A patch of protein surface where acidic side chains sit among nonpolar ones poses a chemical problem: a binder must cover it while compensating for the water it strips from each charge. Here the patch lay on the helices and loops of a YCII-related domain-containing protein from Chitinophaga, and the binder was a 117-residue nanobody.

Target sequence: MKHLFIAMLLFAGTAQKSQPMKAFVVLVKVPSTYTTELAKSVNPKWEKAIADWKATGHYITSFAYPGESRVINPTEEKGNMKQVSSILLRTENIDEATELAKACPILAYGGSVEIREIPKGAPQIFEATAALHQQ

Starting nanobody: QVQLVESGGGLVQPGGSLRLSCAASRSVGILYIMGWYRQAPGKERESVASHSYYSGPKYADSVKGRFTISRDNAKNTVYLQMNSLKPEDTAVYYCTTKRVSRKPLSWGQGTQVTVSS

This is the structural model for those sequences.
């Protein structure tokens, strides 16, 4: 009886215990010393990071916006870092998202990343894109 | 389920070296920590070293500077280079994997390391 009960629980538990995936944004920030020329040399490392995330099912999408910006109601801040891209990842929790974000190569060049969960109630980029294709 | 197979244990004199290997039956992914635990007779199992895909190695204080963990993802293998071995390093060494999300670990069968003159 124990063996049958244990086997049924393990089988049912394993089949039903998959953790729901959550969405996270990785906000990528670089210092002024991160020139366009340096960024070009770092591109192969970005390609590897993205390939690893894709191969393991964690990559959703990313956006780069390194260009000019405008700020409304600017605040006083020291040690300015410029946010230049956003990466969307899927994984089970923020600890995993933080581990995945360590692949960001700008971390070796004085860059910084901030990870935030995108709650399930927020619009998803893929769902919004799919809705736009519905005409 | 990942299966783990350790090898490279043996008998060695104090000050000697051994290299342990642990082959995984399949890729464990970039969110898995691979590591080594050891258990000496009459003692609790203790962590020795671990390797996160992106964070790299971590070591117990008792082995820092003497042991080096490395990971070959193409071969699904983790290595423990053990230098300057001491009698207190005598133990069964177990390879393990752990997901960063703290899911249950998978364990190998263990390999005996004996450091004795």

All structures were predicted, and each effect came from comparing computed interfaces rather than from measurement. Numbering runs sequentially along each chain, not by an antibody scheme, and residues belong to the binder unless marked as the target's. Each mutant was made from the baseline, the best design up to that point.

The first mutant combined Y54L in CDR2 with V100H in CDR3. Y54 had rested on target L100, K102 and A103, and V100 on target D95 and E99. Together the changes yielded a far looser predicted binder. No reliable binding geometry emerged, so neither the lost ring nor the bulkier, more polar histidine could be singled out.

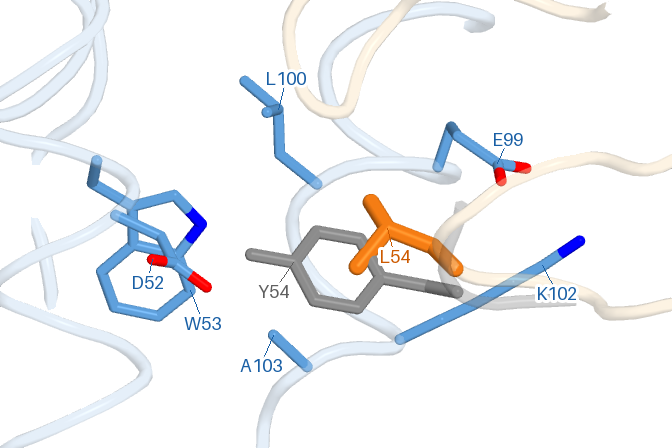
Y54L laid onto the earlier pose, with the old side chain gray, the new one orange, and target residues including L100, K102 and A103 blue. These views use one predicted model apiece and draw its polar contacts as dashes; some don't hold up in repeat predictions, and the text doesn't count them.

V100N put an amide in place of the valine touching target D95 and E99, while K103R altered a CDR3 residue with no steady partner. Predicted engagement of the target waned. The mutant's placement was uncertain, but lost nonpolar packing was one plausible cause.

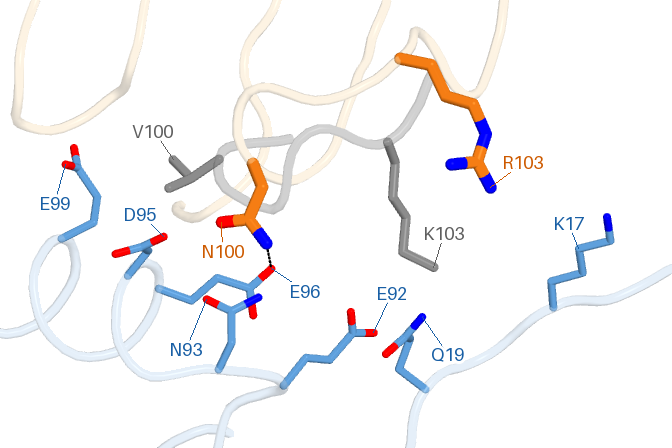
V100N and K103R with target D95, E96 and E99.

R99Y and S101T also changed CDR3, where R99 had formed salt bridges to target E92 and E96, and S101 a hydrogen bond to target E96. This mutant was expected to bind far less tightly than the baseline. It could not be positioned with confidence. Threonine keeps a hydroxyl, so removing a positive charge beside two glutamates was the likelier cost, though it was not isolated.

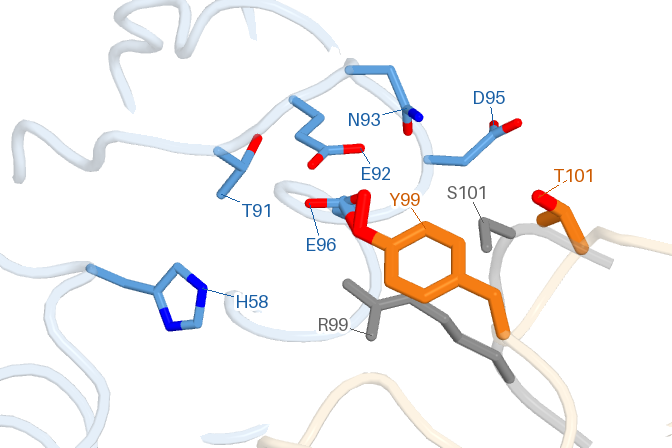
R99Y and S101T with target E92, D95 and E96.

I30N in CDR1 came with V100L. I30 had leaned on target T56 and L100, and V100 on target D95 and E99. Computed affinity declined, and no dependable complex formed. Asparagine may have suited the nonpolar contact poorly, or leucine may have fitted less well than valine.

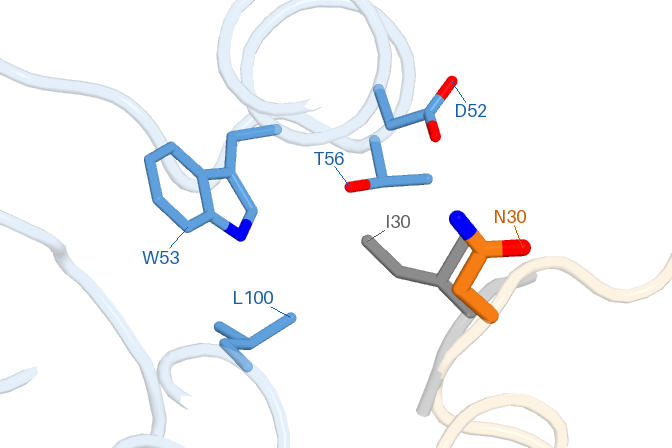
I30N with target W53, T56 and L100.

L31R alone replaced the CDR1 leucine nestled among target H58, E96, E99 and L100. The modelled complex bound far less tightly and had no well-defined arrangement. Nearby glutamates do not guarantee a home for arginine: leucine probably used the carbon portions of these side chains, where a charge would be costly to bury.

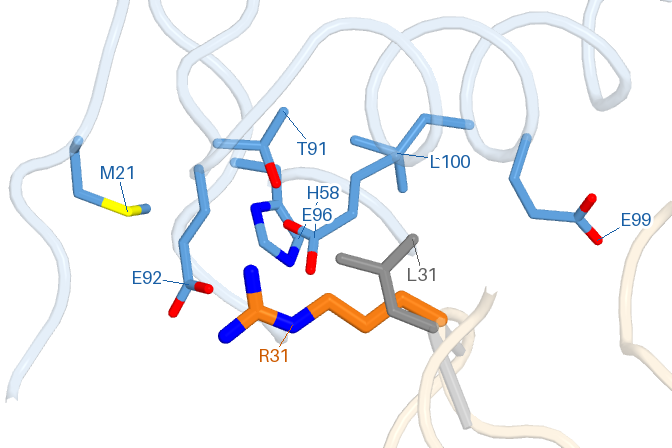
L31R laid onto the earlier pose, with target H58, E96, E99 and L100.

L31N changed the same leucine, while S101H replaced the serine bonded to target E96. The pair gave a much weaker predicted binder, with no trustworthy placement. This fitted a need for nonpolar packing at position 31, although the histidine could also have contributed.

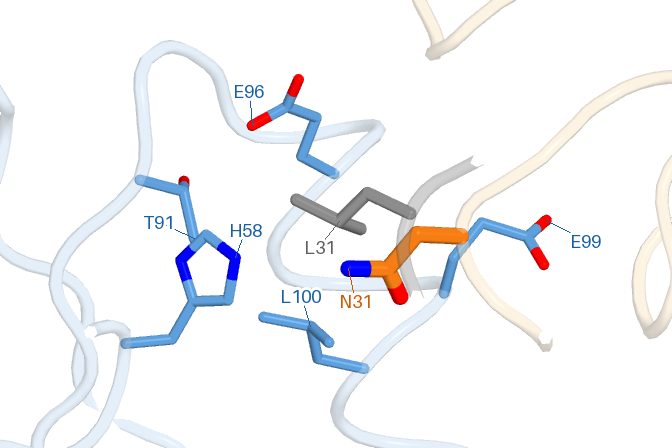
L31N with target H58, E96, E99 and L100.

S52R in CDR2 was paired with L105Y in CDR3. S52 had only grazed target E99, and L105 had no lasting contact. Predicted engagement intensified, and both changes entered the baseline. R52 lay against target E99 and formed a salt bridge with it, despite approaching the like charge of target K102. Meanwhile Y54 lost contact with target L100, and S55 its hydrogen bond to target E99. Since Y105 found no steady partner, the bridge was the likely benefit, though it was not tested separately.

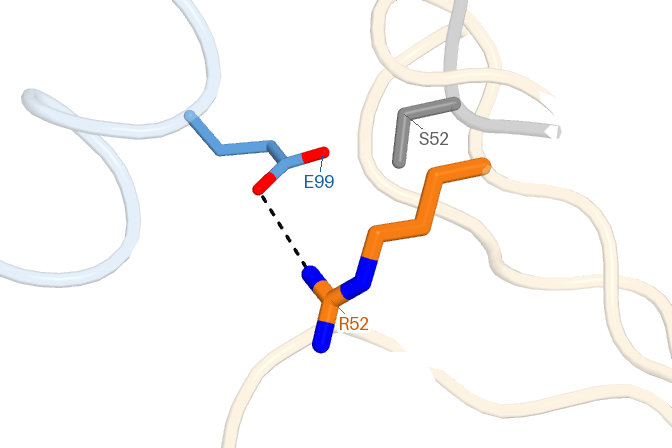
S52R with target E99.

R26K and L31F both fell in CDR1. R26 had no regular contact, whereas L31 touched target E96, E99 and L100. The mutant was expected to bind much less tightly than the baseline. K26 stayed unengaged, and F31 kept the leucine's partners while adding target H58, so the contacts did not explain the loss.

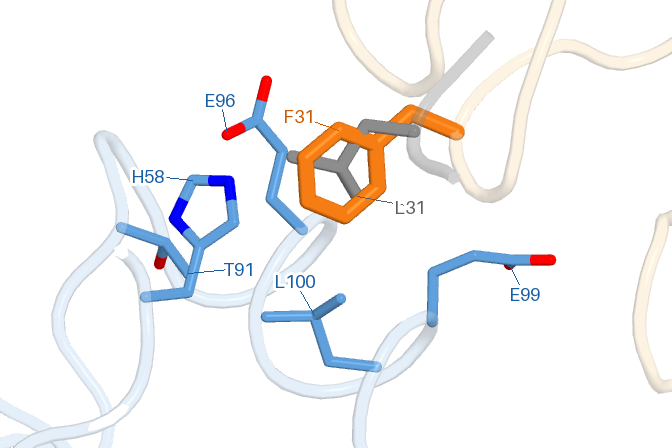
L31F with target H58, E96, E99 and L100.

Y53F removed the hydroxyl from a CDR2 residue that brushed target K48 and D52, and R102H replaced a CDR3 arginine salt-bridged to target E92. Computed affinity fell. F53 held no steady contact, H102 hydrogen-bonded to target E92, and Y54 lost a hydrogen bond to target D52. Weaker polar pairing may have outweighed the new packing of R99 against target E92.

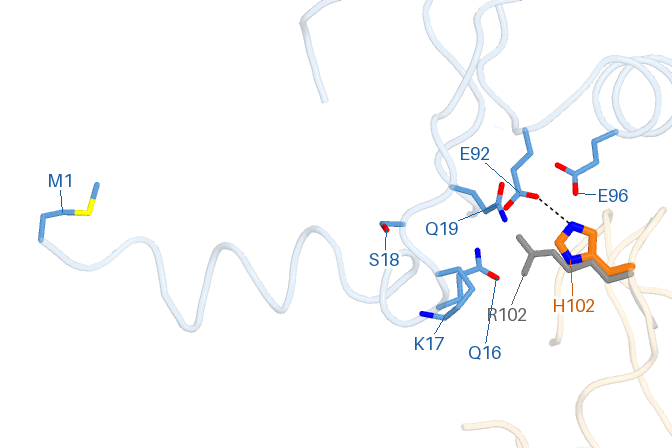
R102H with target E92 and E96.

Y54F alone removed the hydroxyl from a tyrosine that hydrogen-bonded to target D52 and lay on target K102 and A103. The modelled complex bound more tightly and became the baseline. F54 packed against target D52, L100, K102 and A103, and Y53 settled against target D52, although S55 lost its hydrogen bond to target K102. An interface hydrogen bond often merely replaces one to water, so better ring packing was plausibly worth more.

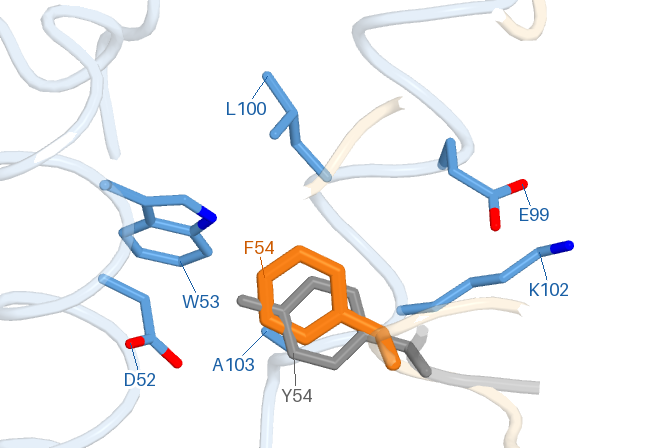
Y54F with target D52, L100, K102 and A103.

Y53N and R102Y followed. Y53 now hydrogen-bonded to target K48 and D52, and R102 still paired with target E92. The changes produced a far looser predicted binder that could not be placed reliably. Disturbing polar contacts on two loops at once may have been responsible.

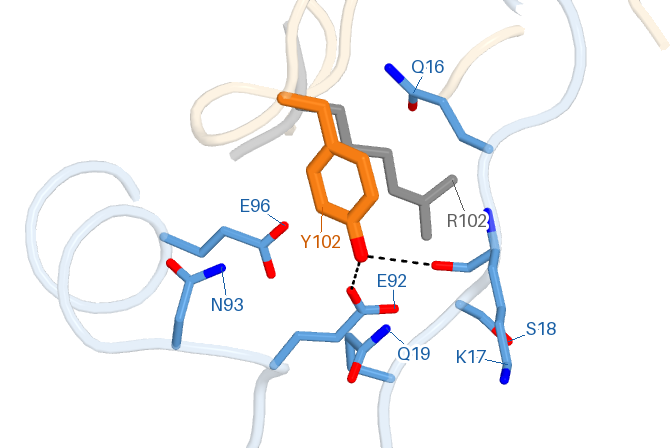
R102Y with target E92, N93 and E96.

F54K replaced the ring lying on target D52, L100, K102 and A103, while R102N removed the charge paired with target E92. Predicted engagement waned sharply, leaving the geometry unresolved. Lysine would bring a like charge near target K102 and sacrifice ring packing, but the lost arginine could also have mattered.

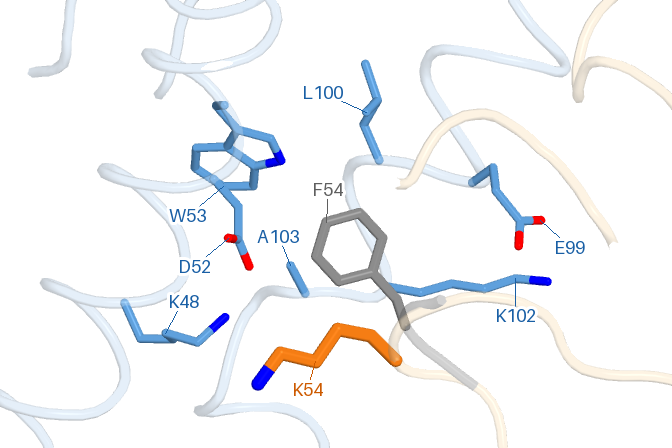
F54K laid onto the earlier pose, with target D52, L100, K102 and A103.

L31F was then made alone, enlarging the residue that contacted target H58, E96, E99 and L100. This mutant was expected to bind far less tightly, and it had no convincing docked position. The rigid ring was perhaps hard to accommodate in this baseline.

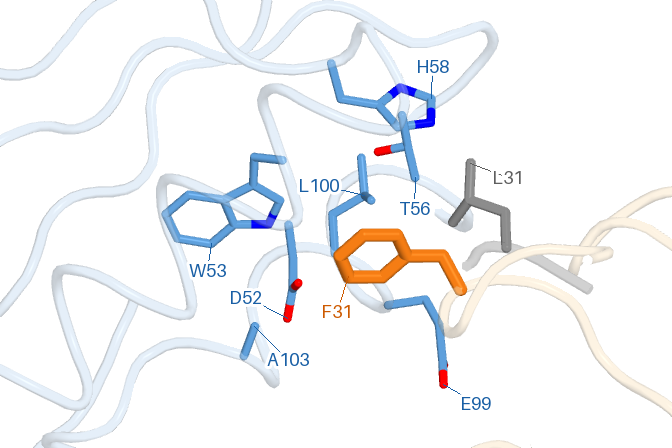
L31F with target T56, H58, E99 and L100.

S101A and R102K altered the serine hydrogen-bonded to target E96 and the arginine bridged to target E92. Computed affinity dropped below the baseline's. A101 touched target D95 instead, while K102 kept the salt bridge. That pointed toward the missing hydroxyl, without clearing the lysine.

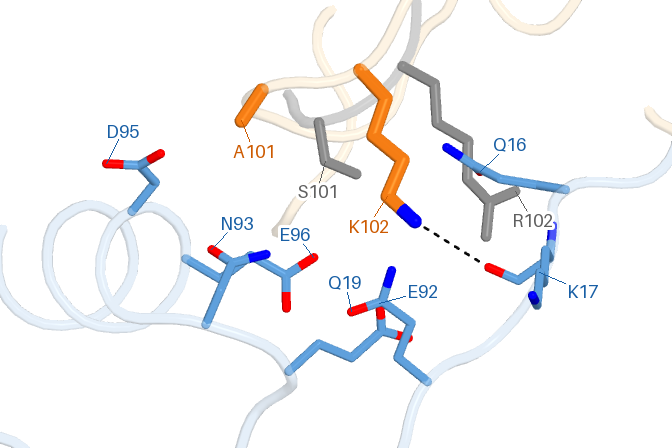
S101A and R102K with target E92, D95 and E96.

L31Q came with the reversion F54Y. L31 had contacted target H58, E96, E99 and L100, and F54 target D52, L100, K102 and A103. The modelled complex bound less tightly. Q31 retained only target H58 and E96. Y54 hydrogen-bonded to target D52, and both it and S55 to target E99, but Y53 lost its bonds to target K48 and D52. The added hydrogen bonds apparently did not repay the losses at positions 31 and 53.

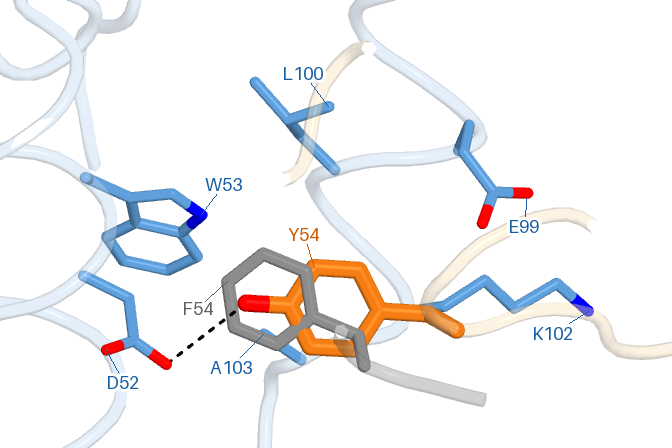
F54Y with target D52, E99, L100, K102 and A103.

L31F was next combined with P104G in CDR3. L31 sat among target H58, E96, E99 and L100, while P104 only skimmed target T14. The pair yielded a tighter predicted binder, and both changes were kept. F31 held the leucine's partners, and G104 had no stable contact. F54 gained target W53 and T56, and S55 gained target K102, while I30 left target D52 and L100, and Y53 lost its bond to target K48. Because L31F alone had done badly on this same baseline, glycine's flexibility may have let the binder settle around the ring. P104G was never tested alone.

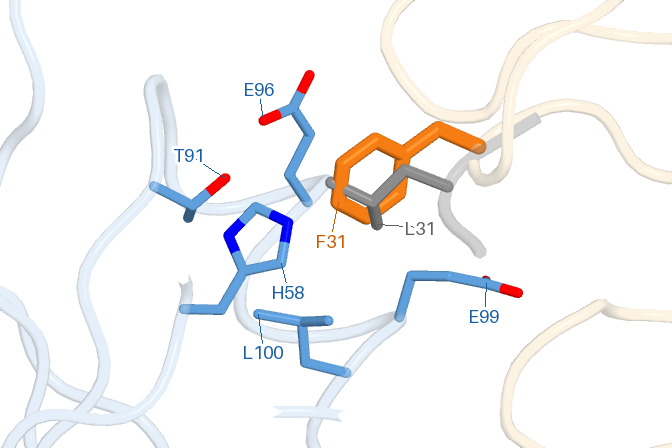
L31F with target H58, T91, E96, E99 and L100.

R99H and V100L changed the arginine salt-bridged to target E96 and the valine resting on target E96 and E99. Predicted engagement weakened greatly. H99 packed against target E96 with a hydrogen bond in place of the bridge, and the new leucine additionally reached target D95. Histidine is mostly neutral, so lost charge pairing was a likely cost, although leucine's bulk may have shared the blame.

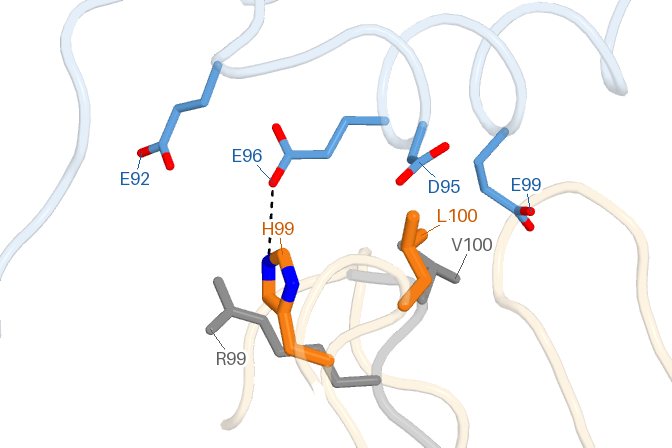
R99H and V100L with target E92, D95, E96 and E99.

The best design overall carried L31F, S52R, Y54F, P104G and L105Y. Its interface was modelled with confidence, and it was predicted to bind far better than the starting nanobody.

Final sequence: QVQLVESGGGLVQPGGSLRLSCAASRSVGIFYIMGWYRQAPGKERESVASHRYFSGPKYADSVKGRFTISRDNAKNTVYLQMNSLKPEDTAVYYCTTKRVSRKGYSWGQGTQVTVSS

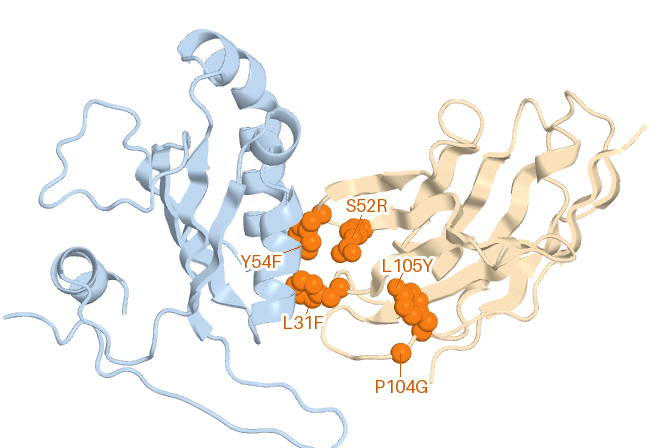
The final complex, with the target pale blue, the binder pale orange and the side chains that differ from the start as orange spheres.

Taken together, the predictions favored nonpolar packing around target L100, flanked by arginines paired with glutamates. Position 54 did best as phenylalanine, lying across target D52, W53, T56 and L100. Position 31 preferred a hydrophobic side chain against target H58, E96, E99 and L100, with phenylalanine succeeding leucine only alongside G104. R52 and R99 supplied salt bridges to target E99 and E96 respectively, supported by packing from I30, S55 and the compact V100.

The predictions disfavored polar or charged residues at position 31. Less certainly, because these changes came in pairs, they also disfavored losing the ring at 54 or the charge at 99, and replacing I30, Y53, V100, S101 or R102.